Nanobody design against a clostridial stage 0 sporulation protein A homolog

The target is a stage 0 sporulation protein A homolog from Clostridia, possibly a single domain of it. Its site is a largely helical surface with a hydrophobic patch and several polar and charged residues.

Target sequence: MRIILADDQSEVRSALKVLLEQQSGLNIVGEAAELSNLLIQAKENSPDVVLLDWELGNLRVSDIIPILRLISPGLKIIALSGRPEASKNALAAGADAFVSKGDQPEKLLEAIREITK

Starting binder, a 126-residue nanobody: QVQLQESGGGLVQAGGSLRLSCAASGNISSFWSMGWYRQAPGKERELVASINIFGIINYADSVKGRFTISRDNAKNTVYLQMNSLKPEDTAVYYCAAEAIPSENSDGLYLSIVNYWGQGTQVTVSS

Modelled complex:
Amino acid sequence: MRIILADDQSEVRSALKVLLEQQSGLNIVGEAAELSNLLIQAKENSPDVVLLDWELGNLRVSDIIPILRLISPGLKIIALSGRPEASKNALAAGADAFVSKGDQPEKLLEAIREITK
Amino acid sequence: QVQLQESGGGLVQAGGSLRLSCAASGNISSFWSMGWYRQAPGKERELVASINIFGIINYADSVKGRFTISRDNAKNTVYLQMNSLKPEDTAVYYCAAEAIPSENSDGLYLSIVNYWGQGTQVTVSS
Repeated sequence: MRIILADDQSEVRSALKVLLEQQSGLNIVGEAAELSNLLIQAKENSPDVVLLDWELGNLRVSDIIPILRLISPGLKIIALSGRPEASKNALAAGADAFVSKGDQPEKLLEAIREITK
Repeated sequence: QVQLQESGGGLVQAGGSLRLSCAASGNISSFWSMGWYRQAPGKERELVASINIFGIINYADSVKGRFTISRDNAKNTVYLQMNSLKPEDTAVYYCAAEAIPSENSDGLYLSIVNYWGQGTQVTVSS
């Protein structure tokens, strides 16, 4: 499974990369700190999943989801937010799943496993 | 293997301050969260404060507004600034970390592993 990490904090991306690459069959193939670079990474790296920080950058993340699907039609989008109420907006915008940043790590791993079924 | 080393405990007067540090060593880049628990004599160990990889912080109600958790990822260290200390804050304070270890032998979902420090005594005199 080929994963892009989209979060503006380099420390968060580095920690997620280490944690996720300890899971068999997961590869971090790209990282993006802003939405424009996310589009480039999605086009160039043939990802299966993007872990998308819902508060990424100054652009509305919801506007990027239709563009991501055009660039990478099979791409699954997991939205992450520290605001649990963002779930409704993320799913309505077309995210395939939502994970709260305050939840246990099992929720993130479960979402990744379920998204590819 | 992971090792957690606490420092900064001691004896302090009520109303005083202490700063606890917890340095992590070993294979530490896989932590989901780090934090502080405490255990007073005859009581159960309780969460004091935690911070996860996203920077989400939780405090016990009894310490909100008085204690502050922070993290220095470059030093793999978590801190607990304890202000306005009360005699009821007297306890052994333990650093703890949640990690996601490598896959188990079956290659299935991994159990969350908790690592604990040795503890540091904090005593607040009236």

Numbering is sequential along each chain and follows no antibody scheme. At the start, binder Trp32 in CDR1 rests on target Leu19, Gln104, Pro105 and Leu108. In CDR2, binder Ile53 and Phe54 cover target Val12, Ala15, Leu16, Leu19, Leu80 and Lys101. In CDR3, binder Ile100 and Ile112 meet target Leu19, Pro105, Glu106 and Leu109.

All structures and outcomes here are computed, and none is measured in a lab. Each trial is compared with the reference, the best design so far.

1. Changing binder glutamate 103 to tryptophan is predicted to strengthen binding. This CDR3 glutamate has no stable contact, whereas tryptophan lies against target Leu26, Leu109 and Ile112, and its backbone hydrogen-bonds to target Gln23. The large ring probably helps by covering hydrophobic surface. This variant becomes the reference.

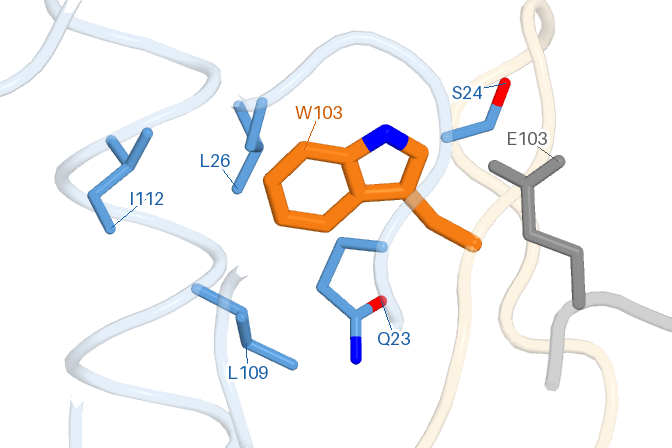
Binder glutamate 103 (gray) to tryptophan (orange) near target Gln23, Leu26, Leu109 and Ile112 (blue), with the old binder laid onto the new pose. In every panel, a dashed line is a polar contact in that particular model; the text counts only contacts that most of the models share.

2. Changing binder serine 30 to phenylalanine, isoleucine 100 to glutamate and serine 102 to tyrosine is expected to reduce affinity sharply. No reliable pose emerges. In the reference, both serines only graze the target, while binder Ile100 sits on target Leu19, Pro105 and Leu109. A charge on that nonpolar patch is a plausible cause, though the added rings may also crowd the interface.

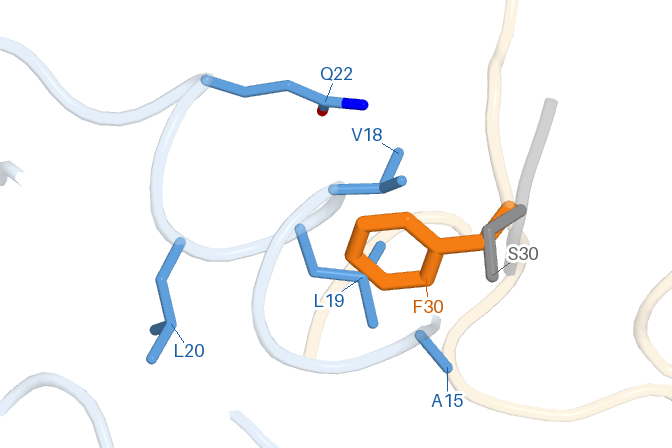
Binder serine 30 to phenylalanine, laid onto the earlier pose near target Val18, Leu19 and Gln22.

3. With serine 30 to leucine, asparagine 52 to glutamate and phenylalanine 54 to tyrosine, the binder greatly underperforms in silico. Its placement becomes uncertain. In the reference, binder Asn52 hydrogen-bonds to the backbone of target Lys101, and binder Phe54 nestles among target Val12, Leu16, Leu80 and Lys101. Glutamate lacks asparagine's donor group and tyrosine may bury a hydroxyl, so either could contribute.

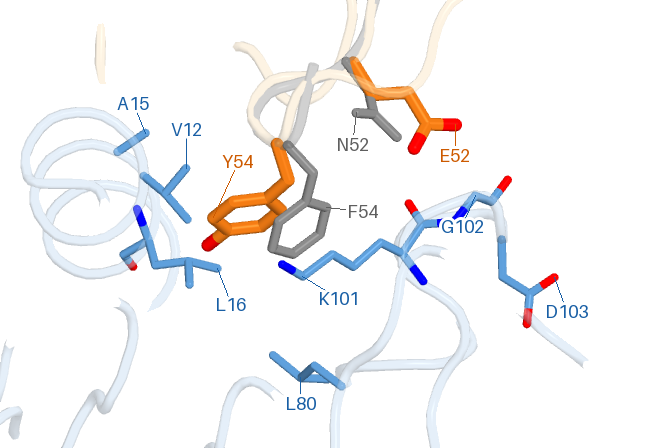
Binder phenylalanine 54 to tyrosine and asparagine 52 to glutamate, laid onto the earlier pose near target Val12, Leu16, Leu80 and Lys101.

4. The binder replacements serine 30 to histidine and phenylalanine 54 to valine are predicted to weaken binding greatly. The complex cannot be modelled with confidence. Valine is probably too short to fill the ring's space by target Leu16 and Leu80, but histidine may share the blame.

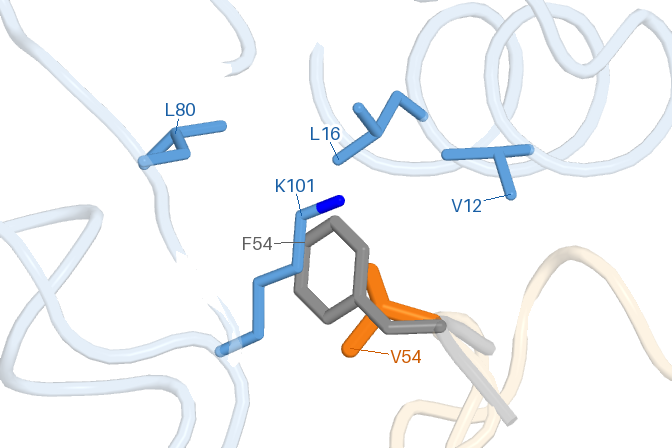
Binder phenylalanine 54 to valine, laid onto the earlier pose near target Val12, Leu16, Leu80 and Lys101.

5. Together, binder tryptophan 32 to isoleucine, isoleucine 100 to tryptophan and tryptophan 103 to leucine are expected to reduce affinity severely. All three original residues press against the target, and the variant has no dependable pose. The new side chains are still hydrophobic, which suggests that size and shape also matter.

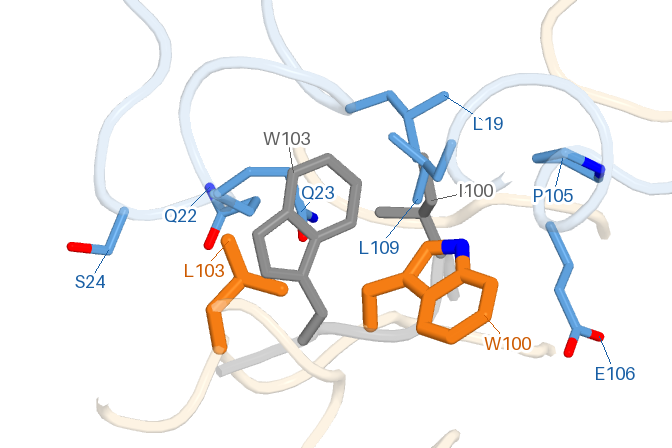
Binder isoleucine 100 to tryptophan and tryptophan 103 to leucine, with target Leu19, Gln23, Pro105 and Leu109.

6. A binder carrying proline 101 to leucine, serine 105 to leucine and tyrosine 109 to aspartate outperforms the reference in silico. Binder position 105, previously without a steady partner, now reaches target Ile112 and Arg113, and binder Trp32 and Trp103 pick up target Leu19 and Leu20, respectively. This packing may outweigh the losses: binder positions 101 and 109 both leave target Leu109, and the former gives up a backbone hydrogen bond to target Gln23. All three replacements carry forward.

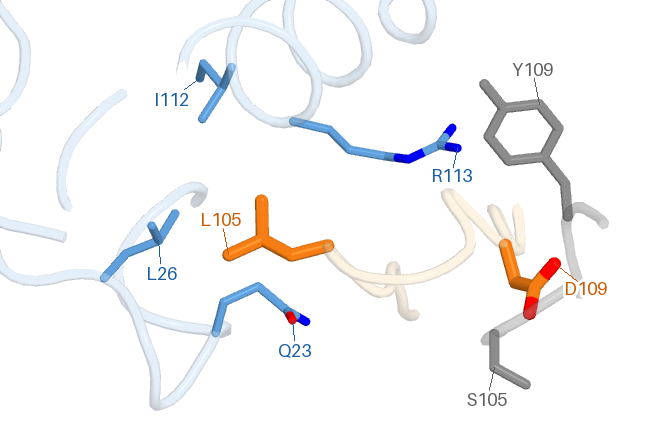
Binder serine 105 to leucine and tyrosine 109 to aspartate near target Ile112 and Arg113, with the old binder laid onto the new pose.

7. Changing binder glycine 55 to isoleucine, glutamate 98 to arginine and leucine 110 to proline is expected to enhance affinity. Two unengaged positions join the interface. Binder Ile55 leans on target Glu11 and Val12, and binder Arg98 forms a hydrogen bond with target Gln104 and a salt bridge with target Glu106. Binder Pro110 keeps the contact with target Leu109. Added packing and better-matched charge may both help, and all three replacements stay.

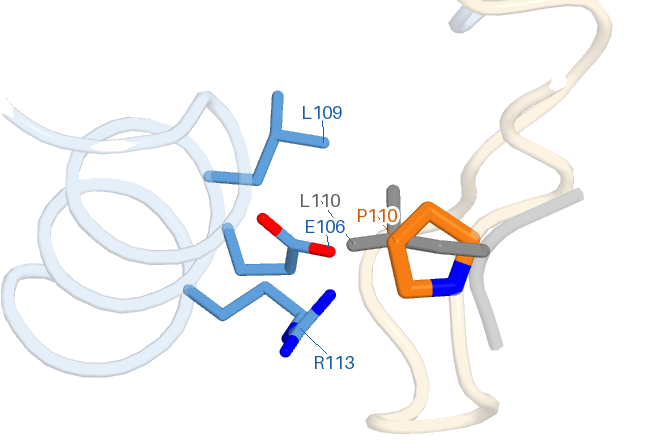
Binder leucine 110 to proline, with target Glu106, Leu109 and Arg113.

8. With tryptophan 103 to tyrosine, leucine 108 to valine and isoleucine 112 to valine, the binder underperforms in silico. The valines keep their predecessors' contacts. Tyrosine gains a hydrogen bond to the backbone of target Leu109 but loses tryptophan's bonds to target Leu19 and Gln23, along with its packing against target Leu20, Gln22 and Ile112. The smaller ring is the likeliest cause.

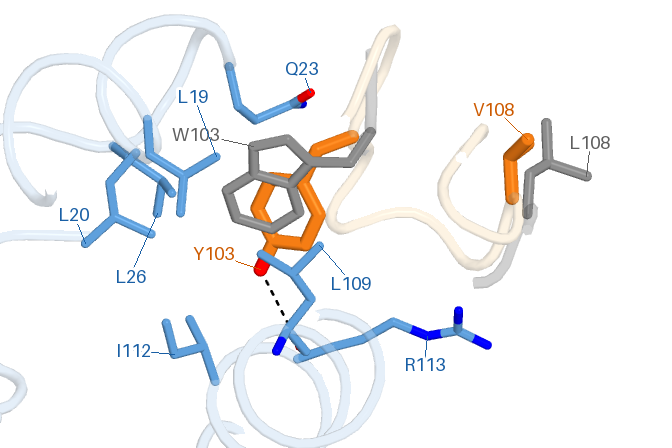
Binder tryptophan 103 to tyrosine and leucine 108 to valine, with target Leu20, Gln23, Leu26, Leu109 and Arg113.

9. The binder replacements aspartate 109 to valine and isoleucine 112 to serine are predicted to strengthen binding. Where isoleucine rests on target Pro105 and Glu106, serine hydrogen-bonds to that glutamate through both backbone and side chain. Binder Val109 only brushes target Arg113, which gains a hydrogen bond from the backbone of binder Asn104. These bonds may offset losses that include the salt bridge of binder Arg98. Both replacements enter the reference.

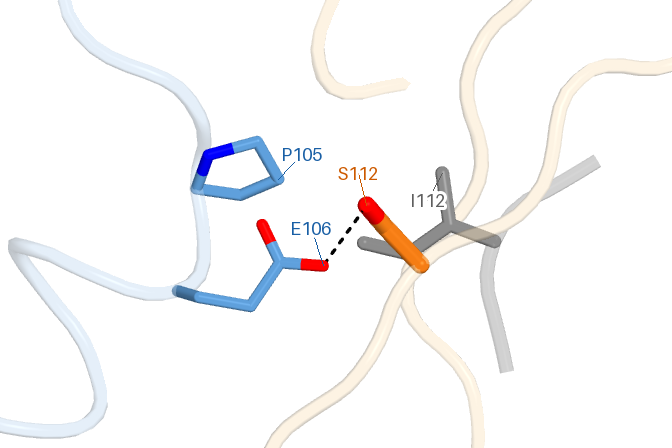
Binder isoleucine 112 to serine, with target Pro105 and Glu106.

10. A binder carrying isoleucine 56 to glutamine, arginine 98 to asparagine and glycine 107 to tyrosine underperforms by a wide margin in silico. Glutamine still meets target Lys101, but the shorter asparagine loses target Gln104. Backbone hydrogen bonds from binder Asn104 and Asp106 to target Arg113 also disappear, perhaps because the loop's shape depends on glycine.

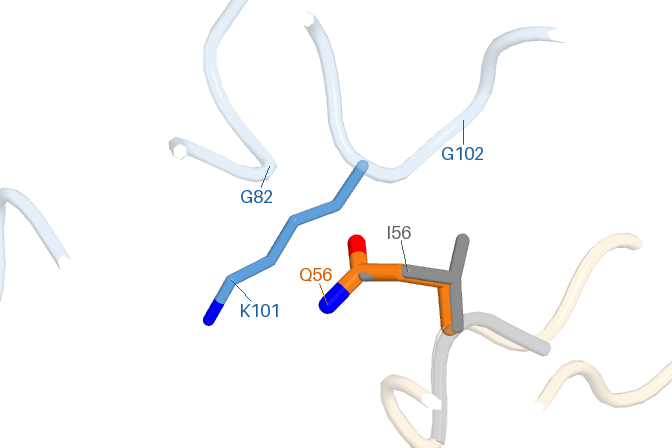
Binder isoleucine 56 to glutamine, with target Gly82, Lys101 and Gly102.

11. Changing binder isoleucine 56 to serine, valine 109 to glutamate and serine 112 to leucine is predicted to weaken binding. Binder Ser56 stays on target Lys101, and binder Glu109 finds no stable partner. Leucine trades the hydrogen bonds to target Glu106 for packing. That trade may explain the decline, even though binder Arg98 regains its salt bridge.

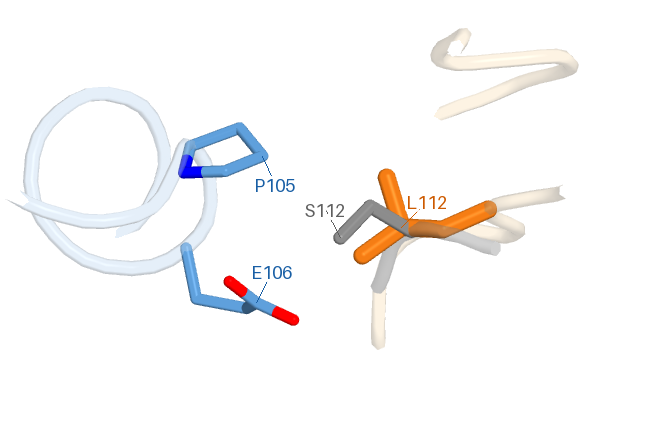
Binder serine 112 to leucine, with target Pro105 and Glu106.

12. Together, binder isoleucine 53 to aspartate, leucine 105 to alanine and proline 110 to valine are expected to reduce affinity greatly. No trustworthy pose results. Aspartate would put a charge against target Ala15 and Leu16, alanine would have less reach toward target Met1 and Leu26, and valine might loosen the loop over target Leu109. These effects cannot be separated.

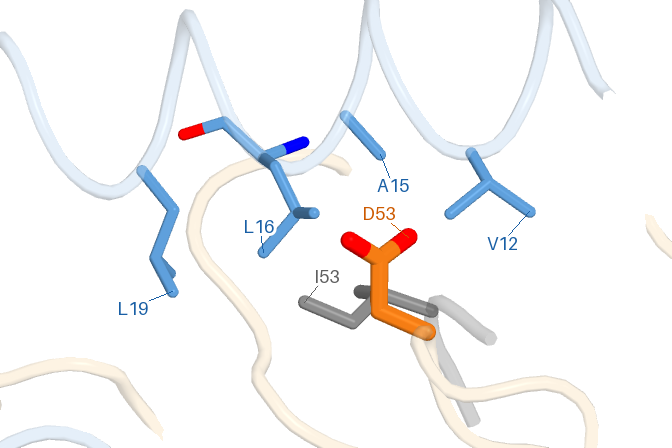
Binder isoleucine 53 to aspartate, laid onto the earlier pose near target Ala15, Leu16 and Leu19.

13. The single binder replacement serine 30 to glycine is predicted to weaken binding sharply. Packing against target Val18 fades to a light touch, and binder Asn104 and Asp106 lose their backbone hydrogen bonds to target Arg113. The local contacts hardly explain so large an effect, though glycine may make CDR1 too flexible.

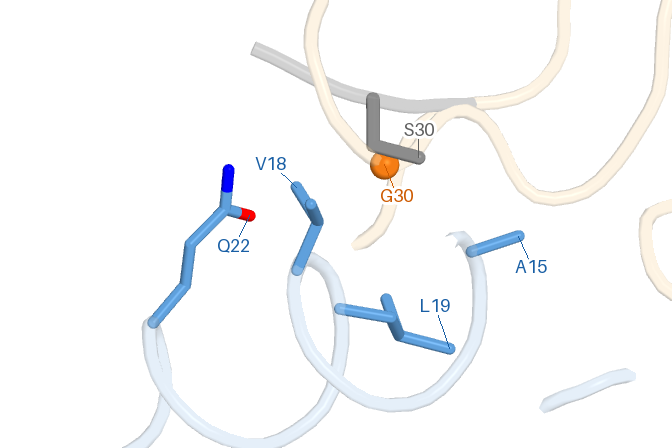
Binder serine 30 to glycine, with target Val18, Leu19 and Gln22.

14. With tryptophan 103 to asparagine and serine 111 to arginine, the binder underperforms in silico. Arginine, like serine, only skims target Glu106. Asparagine makes a backbone-to-backbone hydrogen bond with target Ser24 but gives up the ring's packing against target Gln23, Leu26, Leu109 and Arg113. That loss probably matters most, along with the loop's lost backbone bonds to target Arg113.

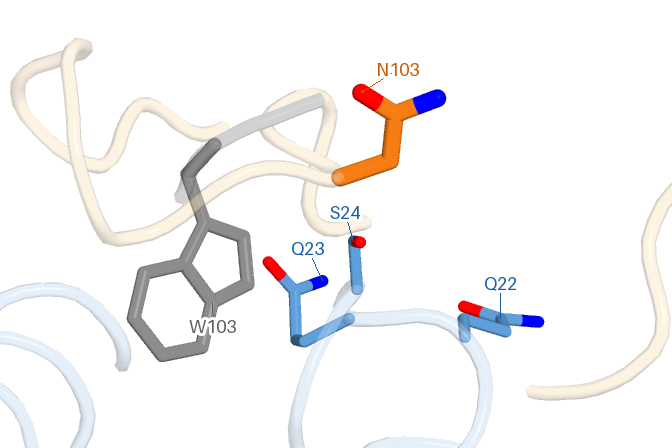
Binder tryptophan 103 to asparagine near target Gln22, Gln23 and Ser24, with the old binder laid onto the new pose.

15. Changing binder isoleucine 53 to glutamate, arginine 98 to lysine and leucine 105 to threonine is expected to reduce affinity severely. The binder cannot be placed reliably. As in trial 12, a charge would face target Ala15 and Leu16, and a smaller side chain would face target Met1 and Leu26. Lysine may also miss arginine's hydrogen bond to target Gln104.

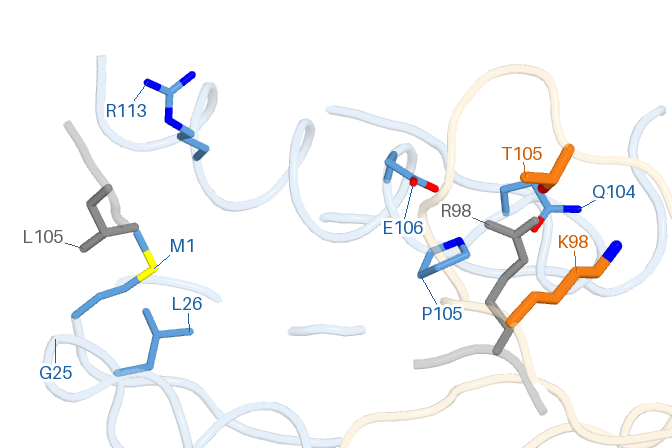
Binder leucine 105 to threonine and arginine 98 to lysine, laid onto the earlier pose near target Met1, Leu26, Gln104 and Pro105.

The best design is the reference from trial 9, which far outperforms the start in silico and has a confidently modelled interface. It differs from the starting binder by Ile55, Arg98, Leu101, Trp103, Leu105, Val109, Pro110 and Ser112.

Final sequence: QVQLQESGGGLVQAGGSLRLSCAASGNISSFWSMGWYRQAPGKERELVASINIFIIINYADSVKGRFTISRDNAKNTVYLQMNSLKPEDTAVYYCAARAILSWNLDGLVPSSVNYWGQGTQVTVSS

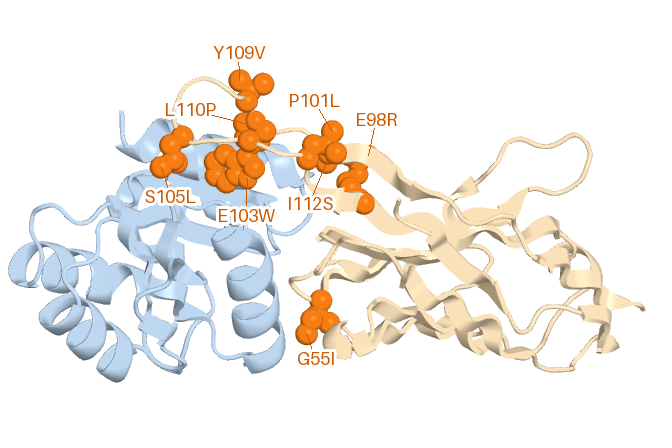
The final complex, with the target pale blue, the binder pale orange and side chains that differ from the start as orange spheres.

The predictions favor broad, well-fitted hydrophobic coverage. Binder Ile53, Phe54 and Ile55 cover the patch around target Val12 and Leu16, while binder Trp32 and Ile100 span target Leu19 and Pro105. Near target Leu26, they favor leucine at binder position 105 and a large aromatic ring at 103, where tryptophan is the only gain shown by a lone replacement.

Around this core, the favored designs supply polar partners: binder Asn52 for the backbone of target Lys101, binder Arg98 for target Gln104, binder Ser112 for target Glu106, and the CDR3 backbone for target Arg113. The predictions favor keeping binder Ser30 and avoiding acidic residues at binder positions 53 and 100 or smaller side chains at 32, 54, 103 and 105. Apart from glycine at position 30, these cautions rest on combined replacements.